Biochemist: The target is the CRISPR system Cms protein Csm2 from Epsilonproteobacteria.

Target sequence: MIVLNLKEDKELLNETAKEWAEKIKRTKKTQVRNFYDKVLELEEKIKKEDFDDVLPFIKMLNSKVAYAVNRRVASREFQEMIESCIKQIDTKEKFNTFKLFFEAVIGFYKGE

Starting minibinder: MEQSLTAEEILERFQEMLEEEIEEAERELNEKEQKNGSNGGGEEREDIEDEEFDEIWDRVMERLWKEFQ

Here is the predicted structure of the unmutated complex.
């Protein structure tokens, strides 16, 4: 279970991220990076606009990952990771924590 | 409640726009394949590549975002 709160899970950016990097290993590396690039684009919108206006577009990542699973370029574990995080994101701070978690997961990710 | 319905309307519009763009891209791909291939009656439909799908997804999202600014 992913908790987007660094005070509640001090291992979020370390052991938790490492475990999820292993869980999502069957998702194509290019897809994982594509999703992270989108998270960075959403971050730019959050910096410039009202968070409440950006939030529906943040939640569209659930749609993006569903398409990726349907097209067989992402695993169900990756969909689980994305959806678990997105449902928690109701503030800029939680979005930023999600970005850091995702970045840490990519850092541990071993694409063969 | 009405704000929740607004978010659902945004998603529905996105799905419609995405489907239209994907269909157009697939139509263009199949027209290109026809010009390069023989006139066999067994024309095979081609799906767009994953990278092109991702590009279309991103483009539709950005277009929708601009509509709501």
């Amino acid at each position: 279970m992913i908790v987007l709160n660094l005070k509640e899970d001090k291992e979020l950016l370390n052991e938790t991220a490492k475990e999820w990097a292993e869980k999502i290993k069957r998702t194509k590396k290019t897809q994982v990076r594509n999703f992270y690039d989108k998270v960075l684009e959403l971050e730019e919108k959050i910096k410039k606009e009202d968070f409440d206006d950006v939030l529906p577009f943040i939640k569209m990542l659930n749609s993006k990952v569903a398409y990726a699973v349907n097209r067989r370029v992402a695993s169900r574990e990756f969909q689980e990771m994305i959806e678990s995080c997105i449902k928690q994101i109701d503030t800029k701070e939680k979005f930023n924590t999600f970005k850091l978690f995702f970045e840490a997961v990519i850092g541990f990710y071993k694409g063969e | 409640m009405e704000q929740s319905l607004t978010a659902e309307e945004i998603l529905e519009r996105f799905q419609e726009m995405l489907e239209e763009e994907i269909e157009e891209a697939e139509r263009e791909l199949n027209e290109k394949e026809q010009k390069n291939g023989s006139n066999g009656g067994g024309e095979e439909r081609e799906d767009i590549e994953d990278e092109e799908f991702d590009e279309i997804w991103d483009r539709v999202m950005e277009r929708l975002w601009k509509e709501f600014q």

All structures and outcomes here are computed predictions, with nothing measured.

The first mutation is F53L. Binder Phe53 rests against target Tyr67 and Arg71. Does leucine raise, lower or preserve predicted binding?

Structural biologist: It roughly preserves it. Leucine reaches the same two residues, suggesting that a ring is not essential here. The parent sequence stays unchanged.

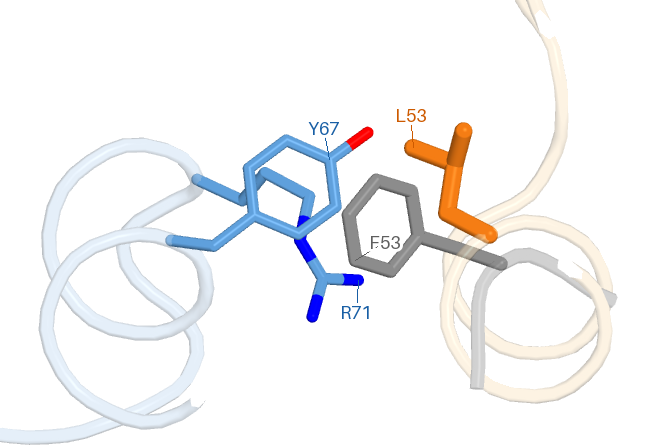
F53L beside target Tyr67 and Arg71, with the old side chain gray, the new one orange and target residues blue. Only one of the repeated predictions is pictured each time, with dashes for its possible hydrogen bonds; only those that persist from model to model count as bonds in the text.

Biochemist: F53Y+E62D changes that phenylalanine and binder Glu62, which pairs with target Lys45 but lies near target Glu41. How would you characterise the effect?

Structural biologist: Unfavourable: predicted binding suffers. The tyrosine keeps target Arg71 but loses Tyr67, and the shorter aspartate has no steady partner. Either could be responsible.

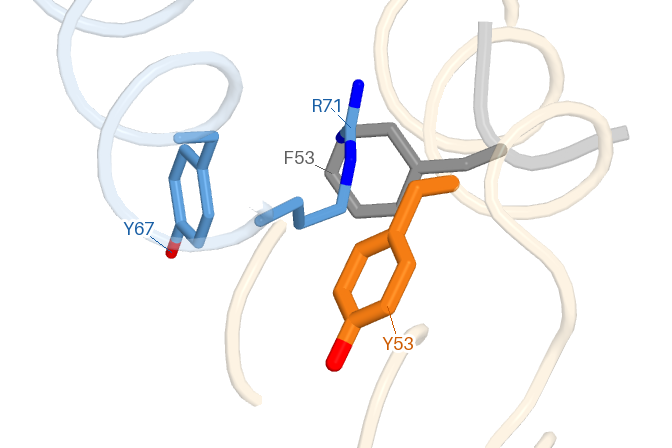
F53Y with target Tyr67 and Arg71.

Biochemist: In A7G+D50R+Q69K, the original alanine touches target Pro56, the aspartate pairs with target Lys28 and Arg71, and the glutamine grazes target Glu49. Up, down or flat?

Structural biologist: Down, in the prediction. Binder Lys69 gains a salt bridge to Glu49, but Arg50 loses both of the aspartate's, retaining only packing against target Val73. Charge repulsion may contribute, as may glycine loosening the first helix.

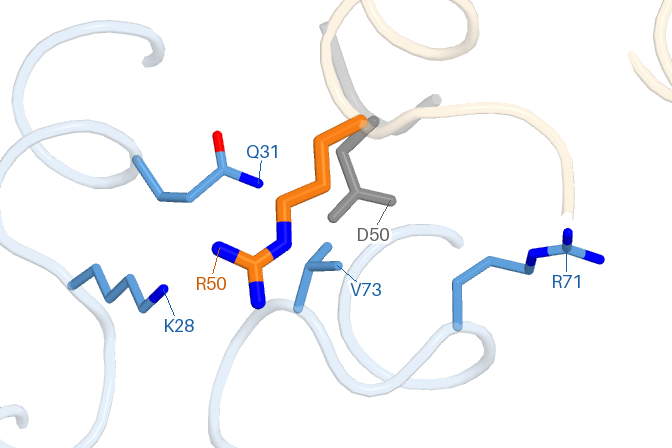
D50R with target Lys28, Gln31, Arg71 and Val73.

Biochemist: Binder Leu11 brushes target Met60 and Ser63, while binder Met61 lies against target Lys38, Leu42 and Phe57. Does L11R+M61A raise, lower or preserve binding?

Structural biologist: It is predicted to leave it about the same. The arginine finds no stable contact and the alanine scarcely reaches the target. The contacts don't explain this tolerance.

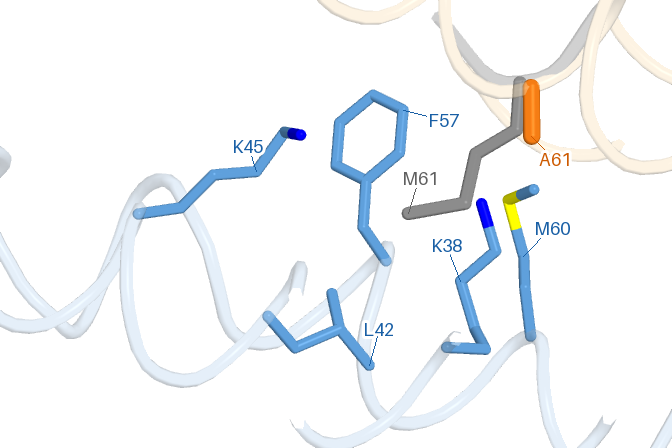
M61A with target Lys38, Leu42, Lys45, Phe57 and Met60.

Biochemist: What is the effect of F53P+W57F? Binder Phe53 covers target Tyr67 and Arg71, and binder Trp57 spans target Lys38, Met60 and Lys64.

Structural biologist: Very unfavourable: predicted binding suffers badly, and the binder cannot be placed reliably. Proline may disrupt the second helix just as a large neighbouring ring shrinks.

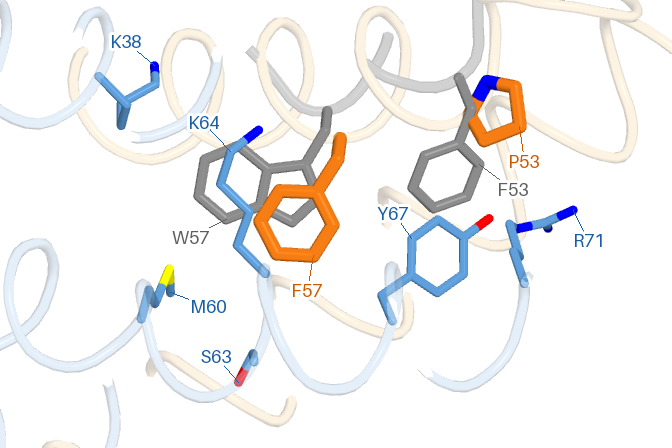
F53P+W57F with target Lys38, Met60, Ser63, Lys64, Tyr67 and Arg71.

Biochemist: Up, down or flat for I10V+F14D? Binder Ile10 contacts target Pro56 and Phe57, and binder Phe14 contacts target Met60.

Structural biologist: About flat, as modelled. Valine keeps both partners and adds Met60. Aspartate still touches Met60 and hydrogen-bonds to target Ser63, perhaps offsetting the lost ring.

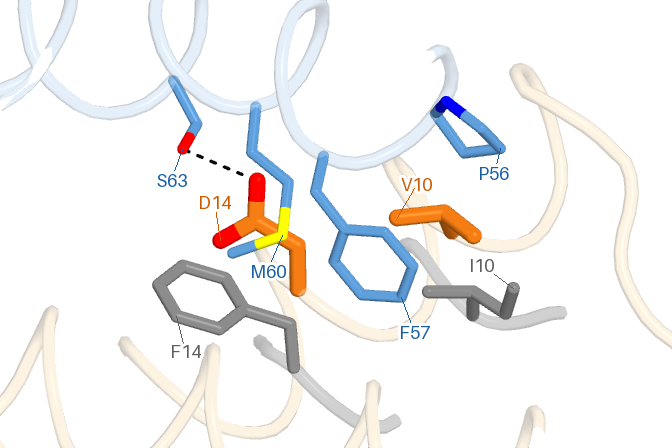
I10V+F14D with target Pro56, Phe57, Met60 and Ser63.

Biochemist: I10Y+L11A+L64Y alters binder Ile10 and Leu64, both against target Phe57, plus the lightly engaged Leu11. Is binding raised, lowered or preserved?

Structural biologist: Lowered, the prediction says, with the placement too uncertain to read contacts. Two tyrosines might crowd that patch. The starting design remains the parent sequence.

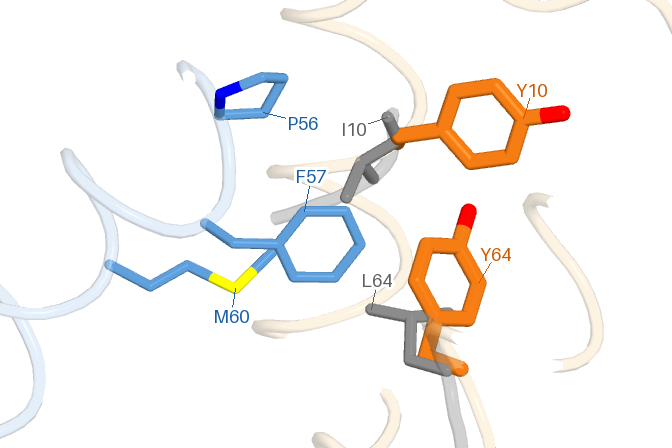
I10Y+L64Y with target Pro56, Phe57 and Met60.

Biochemist: How would you characterise M61F, replacing the methionine against target Lys38, Leu42 and Phe57?

Structural biologist: Favourable: predicted binding improves. Phenylalanine keeps those partners and adds target Met60, while binder Phe68 settles against target Asp53 and Phe57. A broad, rigid ring probably fills this largely nonpolar site better. M61F enters the parent sequence.

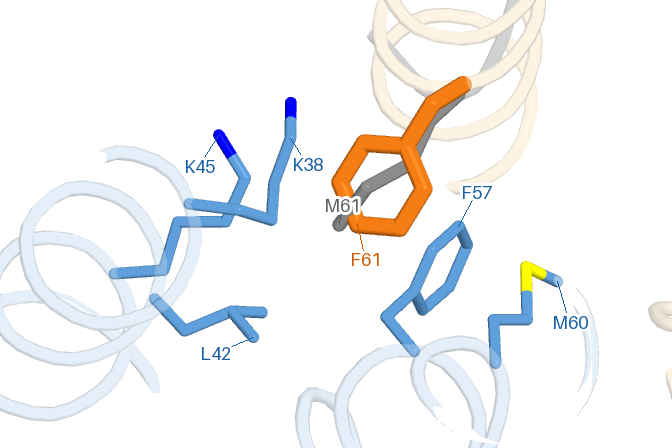
M61F with target Lys38, Leu42, Lys45, Phe57 and Met60.

Biochemist: In this parent sequence, binder Asp54 hydrogen-bonds to target Gln31. Is D54N up, down or flat?

Structural biologist: Predicted binding is sharply down. Asparagine only skims target Gln31, Asn34 and Lys64, and binder Asp58 loses its salt bridge to Lys64. Size hardly changes, so the negative charge probably matters.

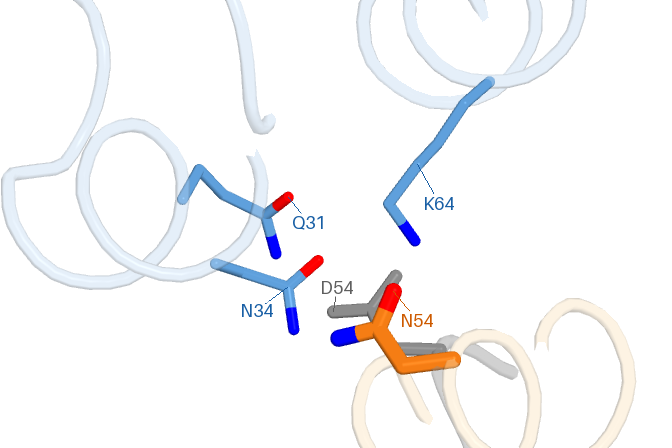
D54N with target Gln31, Asn34 and Lys64.

Biochemist: Does W57F alone raise, lower or preserve binding? That tryptophan lies across target Lys38, Met60 and Lys64.

Structural biologist: It lowers predicted binding. Of those partners only Lys64 remains, and its salt bridge with binder Asp58 disappears. A single ring seems too small to span the site.

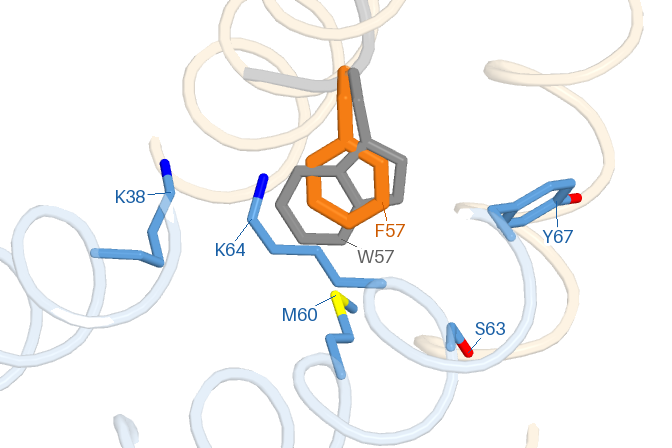
W57F with target Lys38, Met60, Ser63, Lys64 and Tyr67.

Biochemist: What is the effect of I48V+F61L+Q69Y? Binder loop residues Ile48 and Gln69 graze target Arg71 and Glu49 respectively, and binder Phe61 sits among target Lys38, Leu42, Phe57 and Met60.

Structural biologist: Strongly unfavourable for predicted binding. Leucine misses Leu42 and binder Trp57 loses Met60, although the tyrosine hydrogen-bonds to target Asp53. Poorer central packing is plausible, but the earlier tolerance of alanine at 61 cautions against blaming leucine alone.

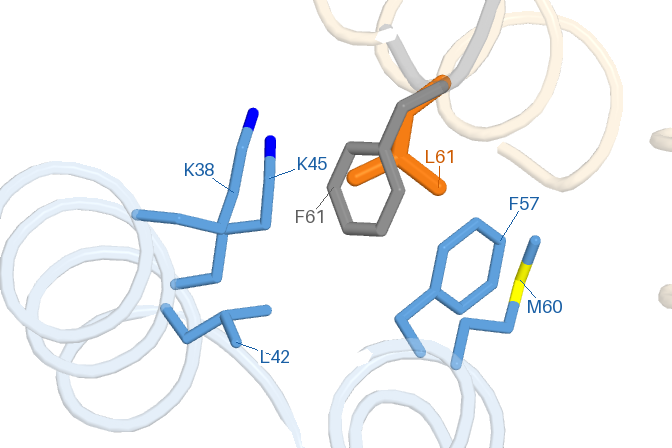
F61L with target Lys38, Leu42, Lys45, Phe57 and Met60.

Biochemist: Up, down or flat for A7E+D54E+L64I? The old residues meet target Pro56, Gln31 and Phe57, respectively.

Structural biologist: Up, by prediction. Those contacts persist, while binder Glu7 gains a salt bridge to target Lys59 and binder Glu54 takes over from Asp58 in pairing with target Lys64. Long acidic side chains may suit these lysines, though no mutation is isolated. All three join the parent sequence.

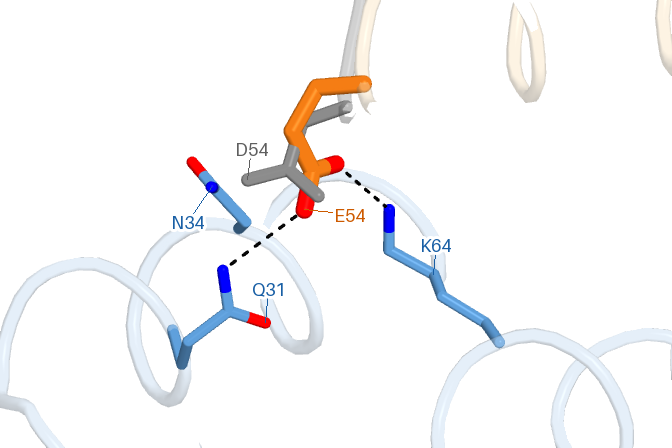
D54E with target Gln31, Asn34 and Lys64.

Biochemist: Binder Asp58, in the second helix, pairs with target Lys38. Does D58P raise, lower or preserve binding?

Structural biologist: It greatly lowers predicted binding. Proline hardly reaches Lys38 and lacks the backbone amide hydrogen a helix needs, so it may distort the segment carrying binder Trp57 and Phe61.

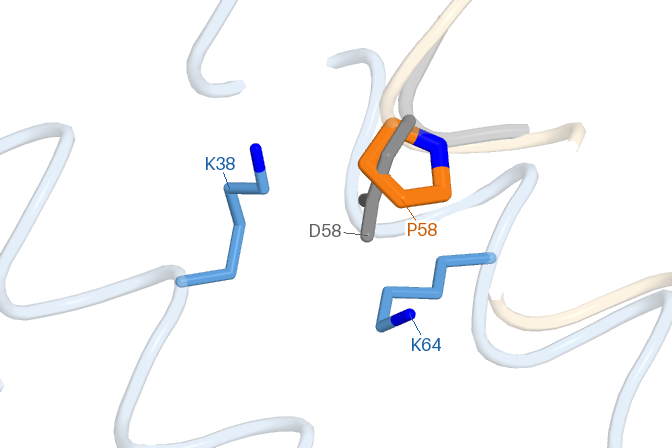
D58P with target Lys38 and Lys64.

Biochemist: How would you characterise I22Y, where the first helix leans on target Tyr67?

Structural biologist: Neutral: predicted binding is essentially unaltered. Tyrosine meets the same partner, so the extra bulk apparently adds little. The parent sequence keeps isoleucine.

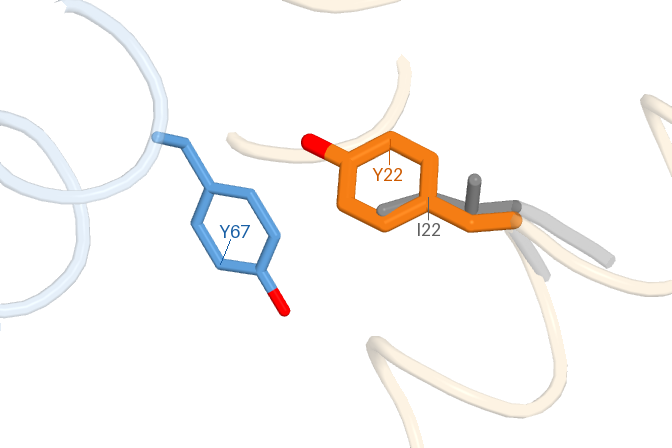
I22Y with target Tyr67.

Biochemist: In L11R+F53H+E62L, the old leucine now contacts target Met60, the phenylalanine target Tyr67 and Arg71, and the glutamate target Lys45. Up, down or flat?

Structural biologist: Far down, as computed. Histidine keeps both partners and hydrogen-bonds to Tyr67, but the leucine's Met60 contact and the Lys45 salt bridge vanish, as do hydrogen bonds from binder Gln15, Trp57 and the Ile48 backbone. The losses may add up.

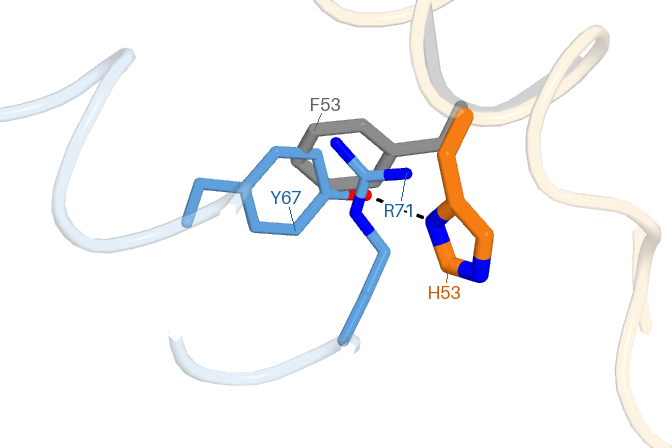
F53H with target Tyr67 and Arg71.

Biochemist: What is the effect of D58N+E62D? Binder Asp58 pairs with target Lys38, and binder Glu62 with target Lys45, close to target Glu41.

Structural biologist: Favourable: modelled binding improves, and both mutations are carried forward. Asparagine hydrogen-bonds to Lys38, and binder Glu54 shifts from target Gln31 to Asn34. Yet both salt bridges go and the aspartate remains near Glu41, so the contacts don't readily explain the gain.

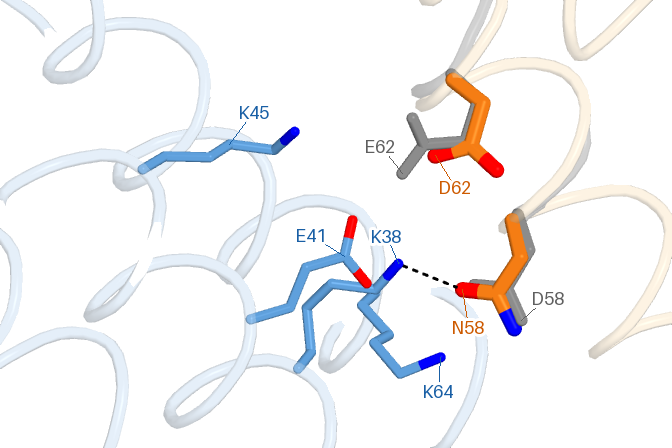
D58N+E62D with target Lys38, Glu41, Lys45 and Lys64.

Biochemist: Up, down or flat for I22Y+E54N? Binder Ile22 touches target Tyr67, and binder Glu54 engages target Asn34 and Lys64.

Structural biologist: Predicted binding goes down. Tyrosine keeps the Tyr67 contact, but asparagine loses the hydrogen bond and salt bridge. Since I22Y was neutral in an earlier round, losing the acid is the likelier cause.

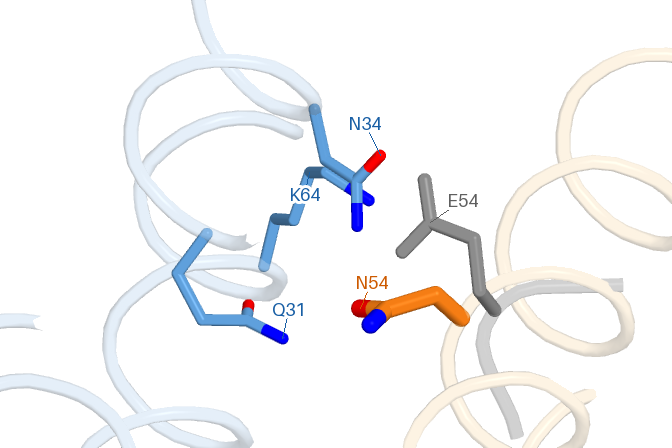
E54N with target Gln31, Asn34 and Lys64.

Biochemist: Which design comes out best overall?

Structural biologist: The one carrying A7E+D54E+D58N+M61F+E62D+L64I. It is predicted to bind far better than the start, with a confidently modelled interface.

Final sequence: MEQSLTEEEILERFQEMLEEEIEEAERELNEKEQKNGSNGGGEEREDIEDEEFEEIWNRVFDRIWKEFQ

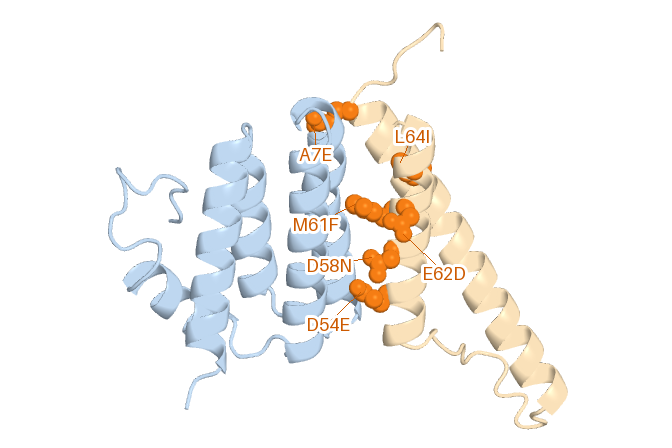
The final complex, with the target pale blue, the binder pale orange and side chains that differ from the start as orange spheres.

Biochemist: What does this target want from a binder?

Structural biologist: The predictions favour large aromatics on the second helix: tryptophan at 57 across target Lys38, Met60 and Lys64, and phenylalanine at 61 reaching target Leu42 and Phe57. Binder Ile10, Ile64 and Trp65 also surround Phe57, though Trp65 is never varied. Phenylalanine or leucine at 53 covers target Tyr67 and Arg71.

Around that core, they favour an acid at 54, near target Lys64. Glutamate at 7, facing target Lys59, and asparagine at 58, facing target Lys38, also fit, though each is supported only in combination.

They disfavour asparagine at 54, a smaller ring at 57 and proline within the second helix. With less certainty, because other mutations accompany them, they also argue against arginine at 50 and paired tyrosines at 10 and 64.